Researcher: The target is D,D-heptose 1,7-bisphosphate phosphatase from the Cyanobacteriota/Melainabacteria group: MLKTLFLDRDGIINEIVMREDVVSSPRTLSEFVIRPDFIEFYRRLDSSSLSVFVVSNQPDVRRGAIAAADLEQIIAEMKARFKFTEILHCVHDDRDQCDCRKPKPGMISGLLQKYDRRADEAIIIGDSYKDILAGKAAGIGTVYLQQGYNALGACVPDYVVTQLTEVFDLPPFLNLS

The starting minibinder is: QEFTWRPSKEEELAYLREIYEEFKEWVEKNPNGPEARSDRAMLASLGAVIESMEEAKRRYYAQ

Predicted starting complex, target first:
């Protein structure tokens, strides 16, 4: 029975930001726009018994592209609107050699251990191949939200949806209590 | 769902290659563990992503 859900932030909770045709993250609260289909999706989650975690790569912090105060405002906005069990972000970029940045599984595996959760009762939903690979490395189920801006390459998720609410029709979600 | 290459992706590709080598080394040191088959499958998935990205890079510079 599914008990634990991991969510990417950008492209799942909030809209991505396009900067010169490159997918990017919000750098200010004004750029942080909650996705309408996430609002509908969350209504179903909030009525469930799932533990819901947010795990995101936020390399703009290390790169100096977002001020710490702006990141804190975005986190506060999420906490004001949604009840997540915990929000984790990795502030490192590709050169920092950390253990937490997706596709490494460190944030997922650490939360599973901290909350004594089984990998076979957990799923990640993300919009990047990095989310899918991180989930696979952690041994959890994987759901990819396919959008016009993203690509999987040769990565194969367990499930693909084009709208978040479709997730509730997937086998792991059919018997939520 | 093919990757699109940009020169800024070079750091991302390098990061994926480093992760691949770290995980490959771990898999090689644990060939008979209870997760060995799934670990090799995960390594293959990461390798396929890297190759897809390298192919996108080759297409970009062939223009």
């Amino acid at each position: 029975m599914l008990k634990t859900l991991f969510l990417d932030r950008d492209g799942i909770i909030n809209e991505i930001v396009m900067r010169e045709d490159v997918v990017s993250s919000p750098r200010t609260l004004s750029e942080f726009v909650i996705r309408p289909d996430f609002i509908e999706f969350y209504r179903r989650l909030d009525s469930s018994s799932l533990s819901v975690f947010v795990v995101s790569n936020q390399p703009d912090v290390r790169r100096g592209a977002i001020a710490a105060a702006d990141l804190e405002q975005i986190i506060a906005e999420m906490k004001a609107r949604f009840k997540f069990t915990e929000i984790l972000h990795c502030v490192h970029d590709d050169r920092d050699q950390c253990d937490c940045r997706k596709p490494k599984p460190g944030m997922i595996s650490g939360l599973l251990q901290k909350y004594d959760r089984r990998a076979d009762e957990a799923i990640i939903i993300g919009d990047s191949y990095k989310d899918i690979l991180a989930g696979k490395a952690a041994g959890i189920g994987t759901v990819y939200l396919q959008q016009g801006y993203n690509a999987l390459g040769a990565c194969v998720p367990d499930y693909v949806v084009t709208q978040l609410t479709e997730v509730f029709d997937l086998p792991p979600f059919l018997n939520l209590s | 769902q093919e990757f699109t290459w940009r020169p800024s992706k070079e750091e991302e590709l390098a990061y994926l290659r480093e992760i691949y080598e770290e995980f490959k080394e771990w898999v090689e040191k644990n060939p008979n563990g209870p997760e060995a088959r799934s670990d090799r499958a995960m390594l293959a998935s990461l390798g396929a992503v890297i190759e897809s990205m390298e192919e996108a890079k080759r297409r970009y510079y062939a223009q």

Where does it sit?

Modeller: Its two helices cover a patch around target P103, K104, Y129, L133 and A137, while its N-terminal loop lies along target A151 to G153. All structures and binding effects here come from prediction, not laboratory measurement.

Researcher: I only have budget for mutants that improve binding. Does V49->F qualify?

Modeller: Binder V49, on helix 2, packs against target Y129, L133 and C155. The edit doesn't qualify: predicted binding falls sharply. No reliable pose emerges, probably because the ring is too bulky for a space that suits valine.

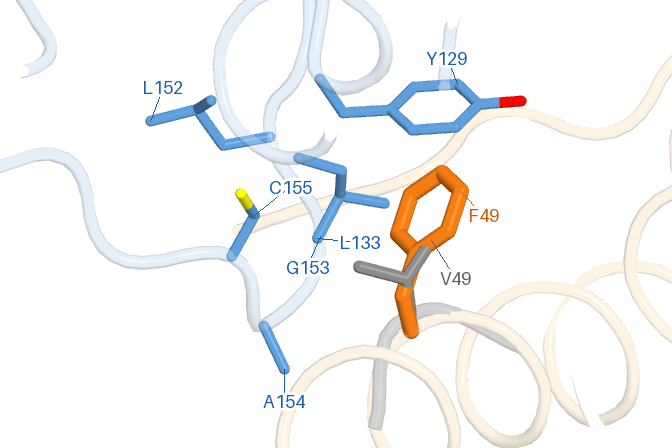
V49->F overlaid near target Y129, L133 and C155, with the old side chain gray, the new orange and target residues blue. Dashes in these pictures mark polar contacts in a single prediction; a bond that most other predictions lack is treated as absent in the text.

Researcher: Binder M53, a turn further on, rests against target Y129. Does M53->V improve recognition?

Modeller: No, predicted recognition is much worse, and the placement is uncertain. A short, branched valine may not reach the ring as flexible methionine does.

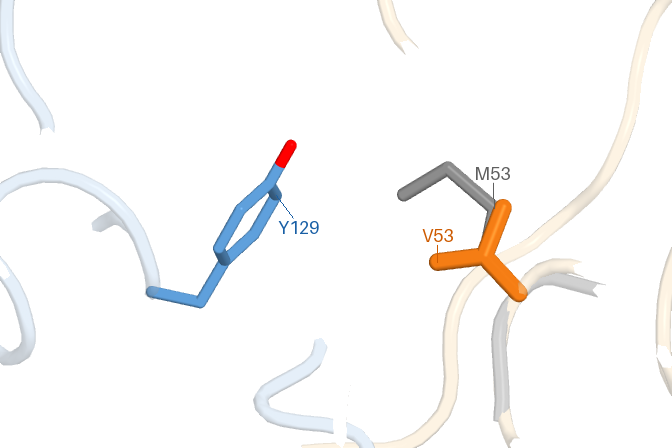
M53->V overlaid near target Y129.

Researcher: Predict how E22->I affects complex formation.

Modeller: Binder E22, on helix 1, forms a salt bridge with target K104. Complex formation is predicted to be disfavoured. The pose is unsettled, but isoleucine cannot pair with a charge, which likely explains the loss.

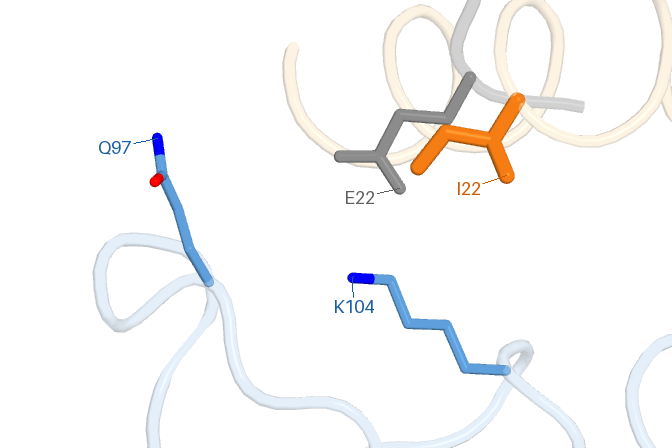
E22->I with target Q97 and K104.

Researcher: Would I regret ordering E18->L?

Modeller: Binder E18, on helix 1, only grazes target Q97. On this design you probably would: predicted binding gets far worse, with no dependable pose. So faint a contact doesn't explain the drop.

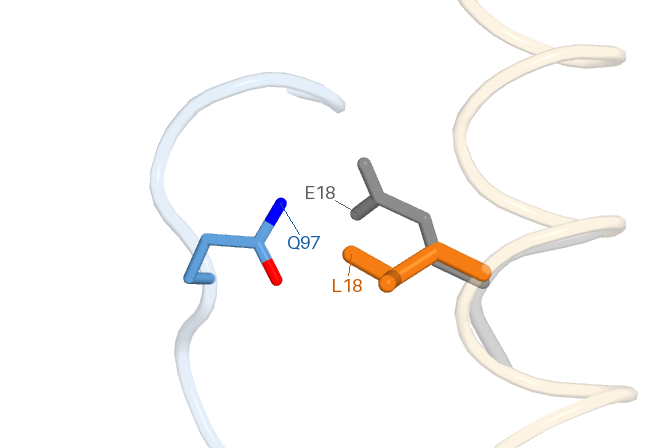
E18->L overlaid near target Q97.

Researcher: Binder M42, on helix 2, lies against target L133, K136 and A137. Does the M42->F mutant hold on as well?

Modeller: Yes, and it is predicted to hold better. F42 packs on L133 and A137, while binder S45 now meets K136. A rigid ring plausibly covers this nonpolar surface better. This mutant becomes the incumbent.

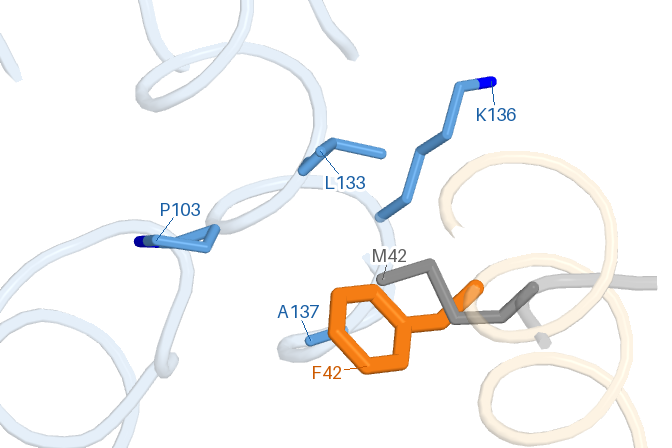
M42->F with target P103, L133, K136 and A137.

Researcher: Explain briefly how S52->A changes binding.

Modeller: Binder S52, on helix 2, touches target G153 and hydrogen-bonds to the backbone of A154. The edit badly erodes predicted binding and leaves the pose in doubt. Alanine lacks the hydroxyl, so that bond is probably an anchor.

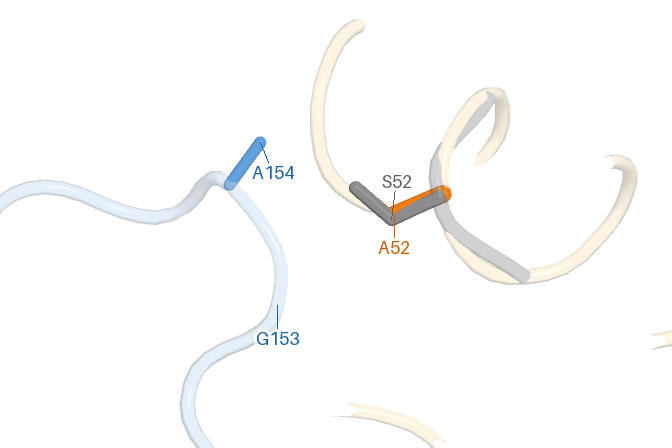
S52->A overlaid near target G153 and A154.

Researcher: Binder F42 now sits on target L133 and A137. Does F42->Y earn a place in my budget?

Modeller: It doesn't; computed binding drops steeply, with no trustworthy placement. Since methionine and phenylalanine both fit, the added hydroxyl may be crowded or buried without a partner.

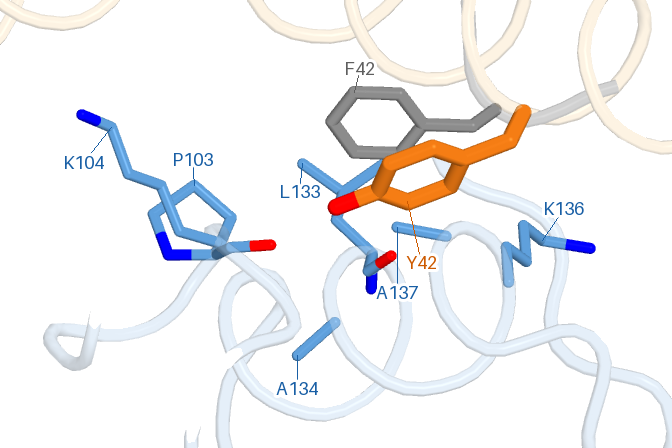
F42->Y overlaid near target P103, L133 and A137.

Researcher: Does L16->A/M53->V confer better recognition?

Modeller: Binder L16, on helix 1, packs against target P103 and Y129, and M53 also meets Y129. Predicted recognition worsens greatly, and no clear pose forms. Both edits remove nonpolar bulk, but M53->V was already damaging alone, so L16's share is unknown.

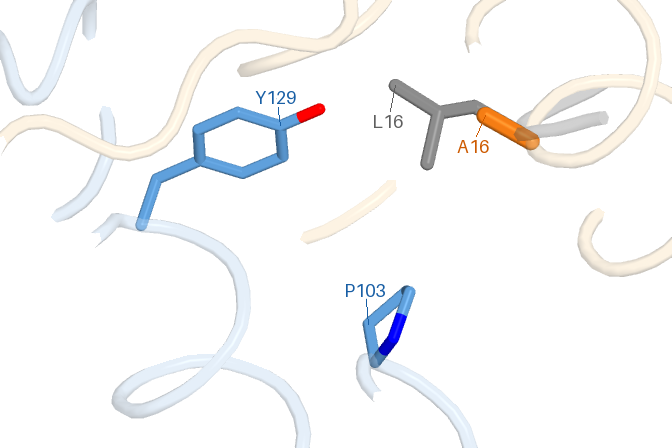
L16->A overlaid near target P103 and Y129.

Researcher: What do you predict for M53->H, at that same contact with target Y129?

Modeller: Complex formation is predicted to be strongly disfavoured. H53 packs on Y129 and even hydrogen-bonds to it, while binder S45 loses target K136. Together with valine, this suggests the position needs a long, flexible, nonpolar chain, which an extra hydrogen bond cannot replace.

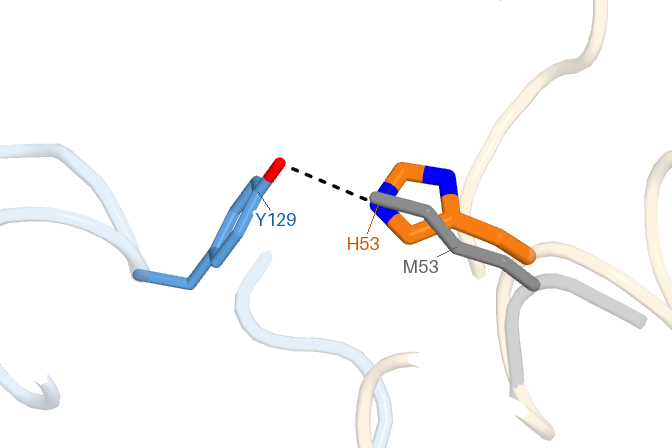
M53->H with target Y129.

Researcher: In the incumbent, binder E18 hydrogen-bonds to target Q97. Is E18->R an order I'd regret?

Modeller: Probably; predicted binding is far worse and the pose unreliable. Positive charge may be unwelcome near this lysine- and arginine-bearing surface, though that wouldn't explain the earlier leucine result.

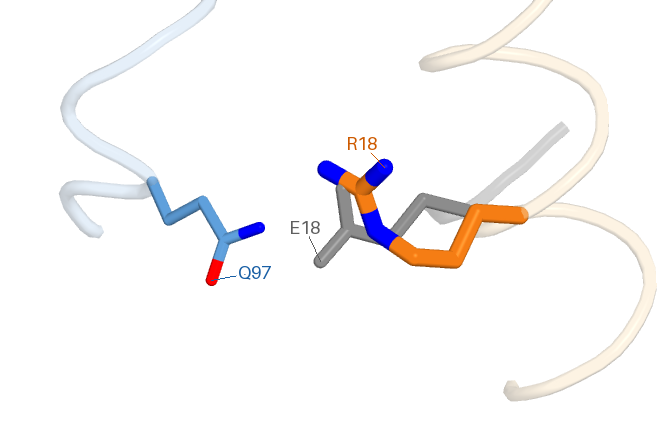
E18->R overlaid near target Q97.

Researcher: Does E11->D/F23->Y keep its hold on the target?

Modeller: Both are on helix 1, where binder E11 packs and forms a salt bridge with target R95, and F23 rests on target P105. The predicted hold improves. D11 keeps the salt bridge, while Y23 just brushes K104 and P105. The contacts don't explain the gain, and neither edit can be credited alone. Both join the incumbent.

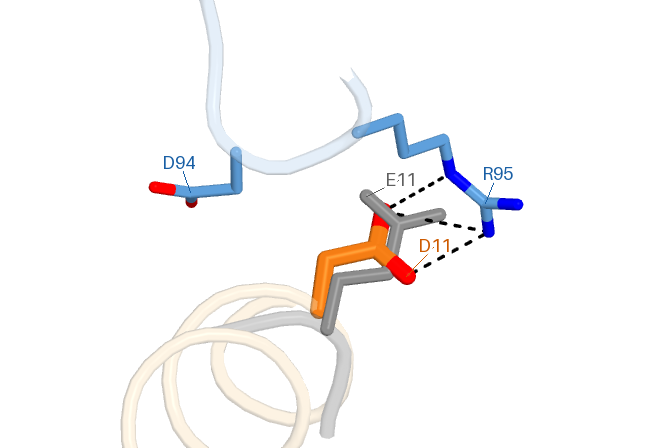
E11->D with target D94 and R95.

Researcher: Binder S45, on helix 2, packs against target K136. What does S45->D do to binding?

Modeller: It erodes predicted binding, although D45 forms a salt bridge with K136. Stripping water from a carboxylate beside the nonpolar patch may cost more than the pairing returns.

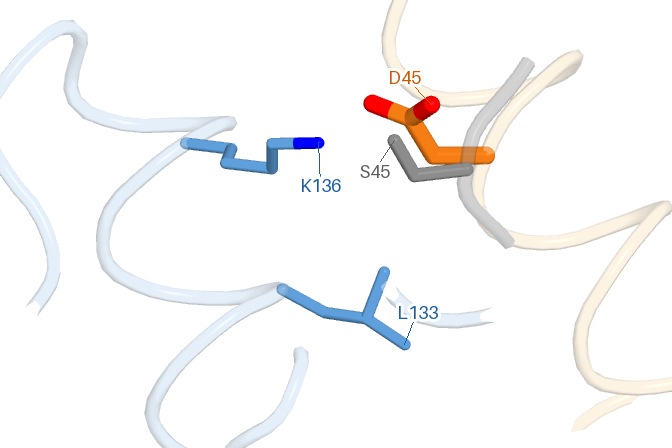
S45->D with target L133 and K136.

Researcher: Binder E18 still hydrogen-bonds to target Q97. Does E18->L qualify for my budget on this incumbent?

Modeller: It qualifies; predicted binding goes up, and the edit is kept. L18 hardly touches Q97, so contacts offer no explanation. Leucine may stabilise the helix, but since the same edit hurt the starting design, any benefit seems to depend on the surrounding sequence.

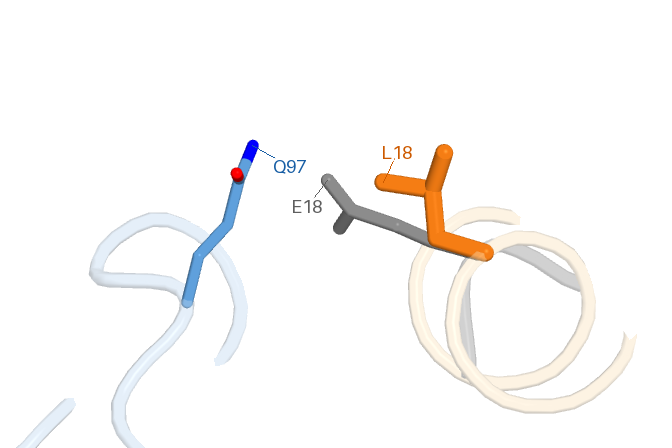
E18->L with target Q97.

Researcher: Does D39->Y improve recognition?

Modeller: Binder D39, on helix 2, makes only glancing contact with target A137. Yes, predicted recognition improves. Y39 packs on A137, binder S38 hydrogen-bonds to that residue's backbone, and binder Y23 settles against target K104 and P105. Replacing a charge with a ring seems to close up this edge. The incumbent takes the edit.

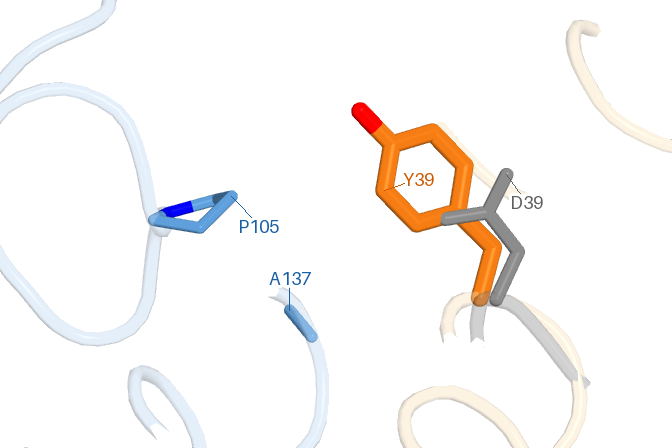
D39->Y with target P105 and A137.

Researcher: With binder Y23 now on target K104 and P105, predict the outcome of Y23->Q.

Modeller: The complex is predicted to be less favoured. Q23 makes no lasting target contact, and binder Y39 loses A137. Binder E22 moves away from the like-charged target D99, evidently without compensating. The rings at 23 and 39 may support each other.

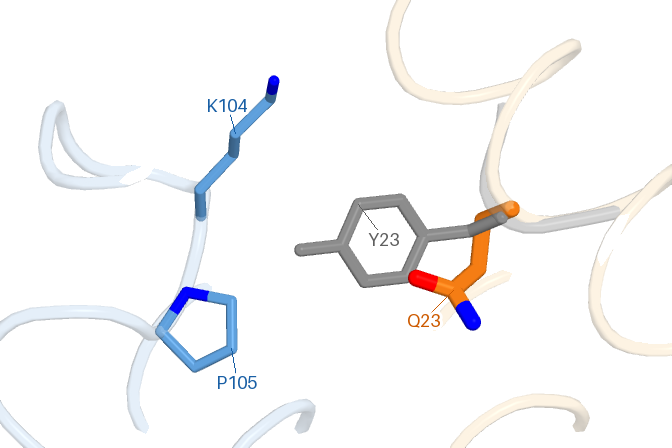
Y23->Q with target K104 and P105.

Researcher: Binder F3, in the N-terminal loop, packs on target Y129, A151, L152 and G153. Would I regret F3->M?

Modeller: Not really; predicted binding is about unchanged. M3 keeps only Y129 and G153, binder Q1 and S52 lose their contacts with G153, and M53 loses Y129. These losses don't show in the outcome, so the loop may be forgiving. The incumbent keeps F3.

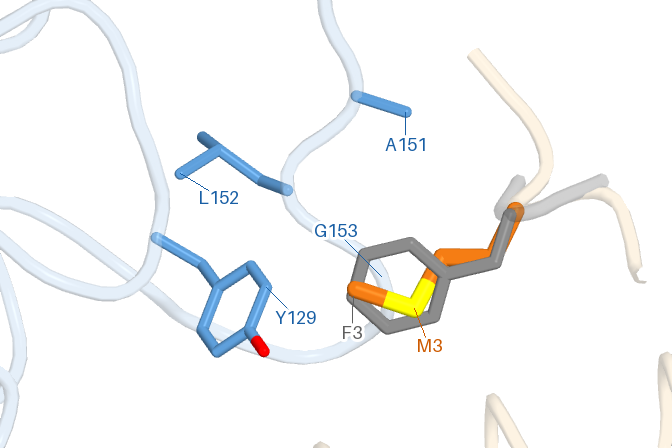
F3->M with target Y129, A151, L152 and G153.

Researcher: Does E2->K/Y39->F hold on as well as the incumbent?

Modeller: Binder E2, in the loop, skims target A151, and Y39 packs on target A137. The mutant is predicted to hold about as well. K2 also skims A151 and F39 still packs on A137, suggesting the hydroxyl is dispensable, unless the edits offset each other. Neither is kept.

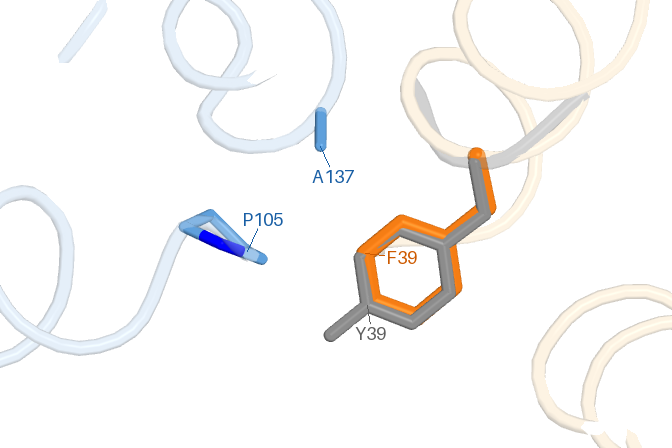
Y39->F with target P105 and A137.

Researcher: Which design comes out best?

Modeller: The one carrying E11->D/E18->L/F23->Y/D39->Y/M42->F, which has a confident modelled interface and far better predicted binding than the start: QEFTWRPSKEDELAYLRLIYEEYKEWVEKNPNGPEARSYRAFLASLGAVIESMEEAKRRYYAQ

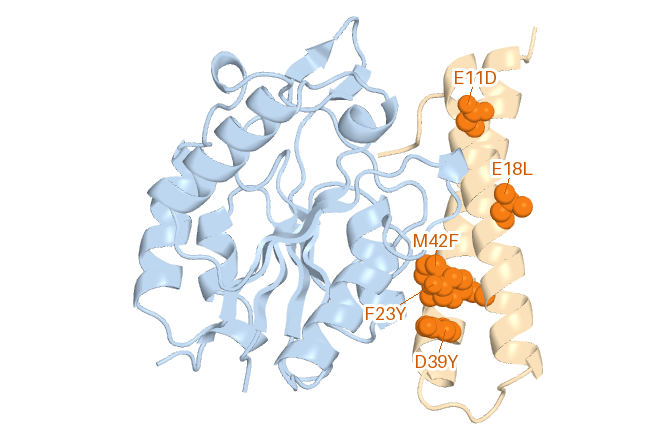
The final complex, with the target pale blue, the binder pale orange and side chains changed from the start as orange spheres.

Researcher: So what does this target want from a binder?

Modeller: The predictions favour a closely fitted nonpolar core over target P103, Y129, L133 and A137. On the binder, that means phenylalanine at 42, compact valine at 49 and flexible methionine at 53. Binder L16 and I19 complete that surface, though neither is changed alone.

Around the core, they favour binder S52 bonding to the target A154 backbone, E22 pairing with target K104, and aromatic rings at 23 and 39 against target P105 and A137. Binder position 3 accepts phenylalanine or methionine, and leucine at 18 helps only in the later background.

They disfavour a bulky ring at 49, a hydroxyl on the ring at 42, valine or histidine at 53, glutamine at 23, arginine at 18 and aspartate at 45. A new hydrogen bond or salt bridge beside the core can still come with weaker predicted binding.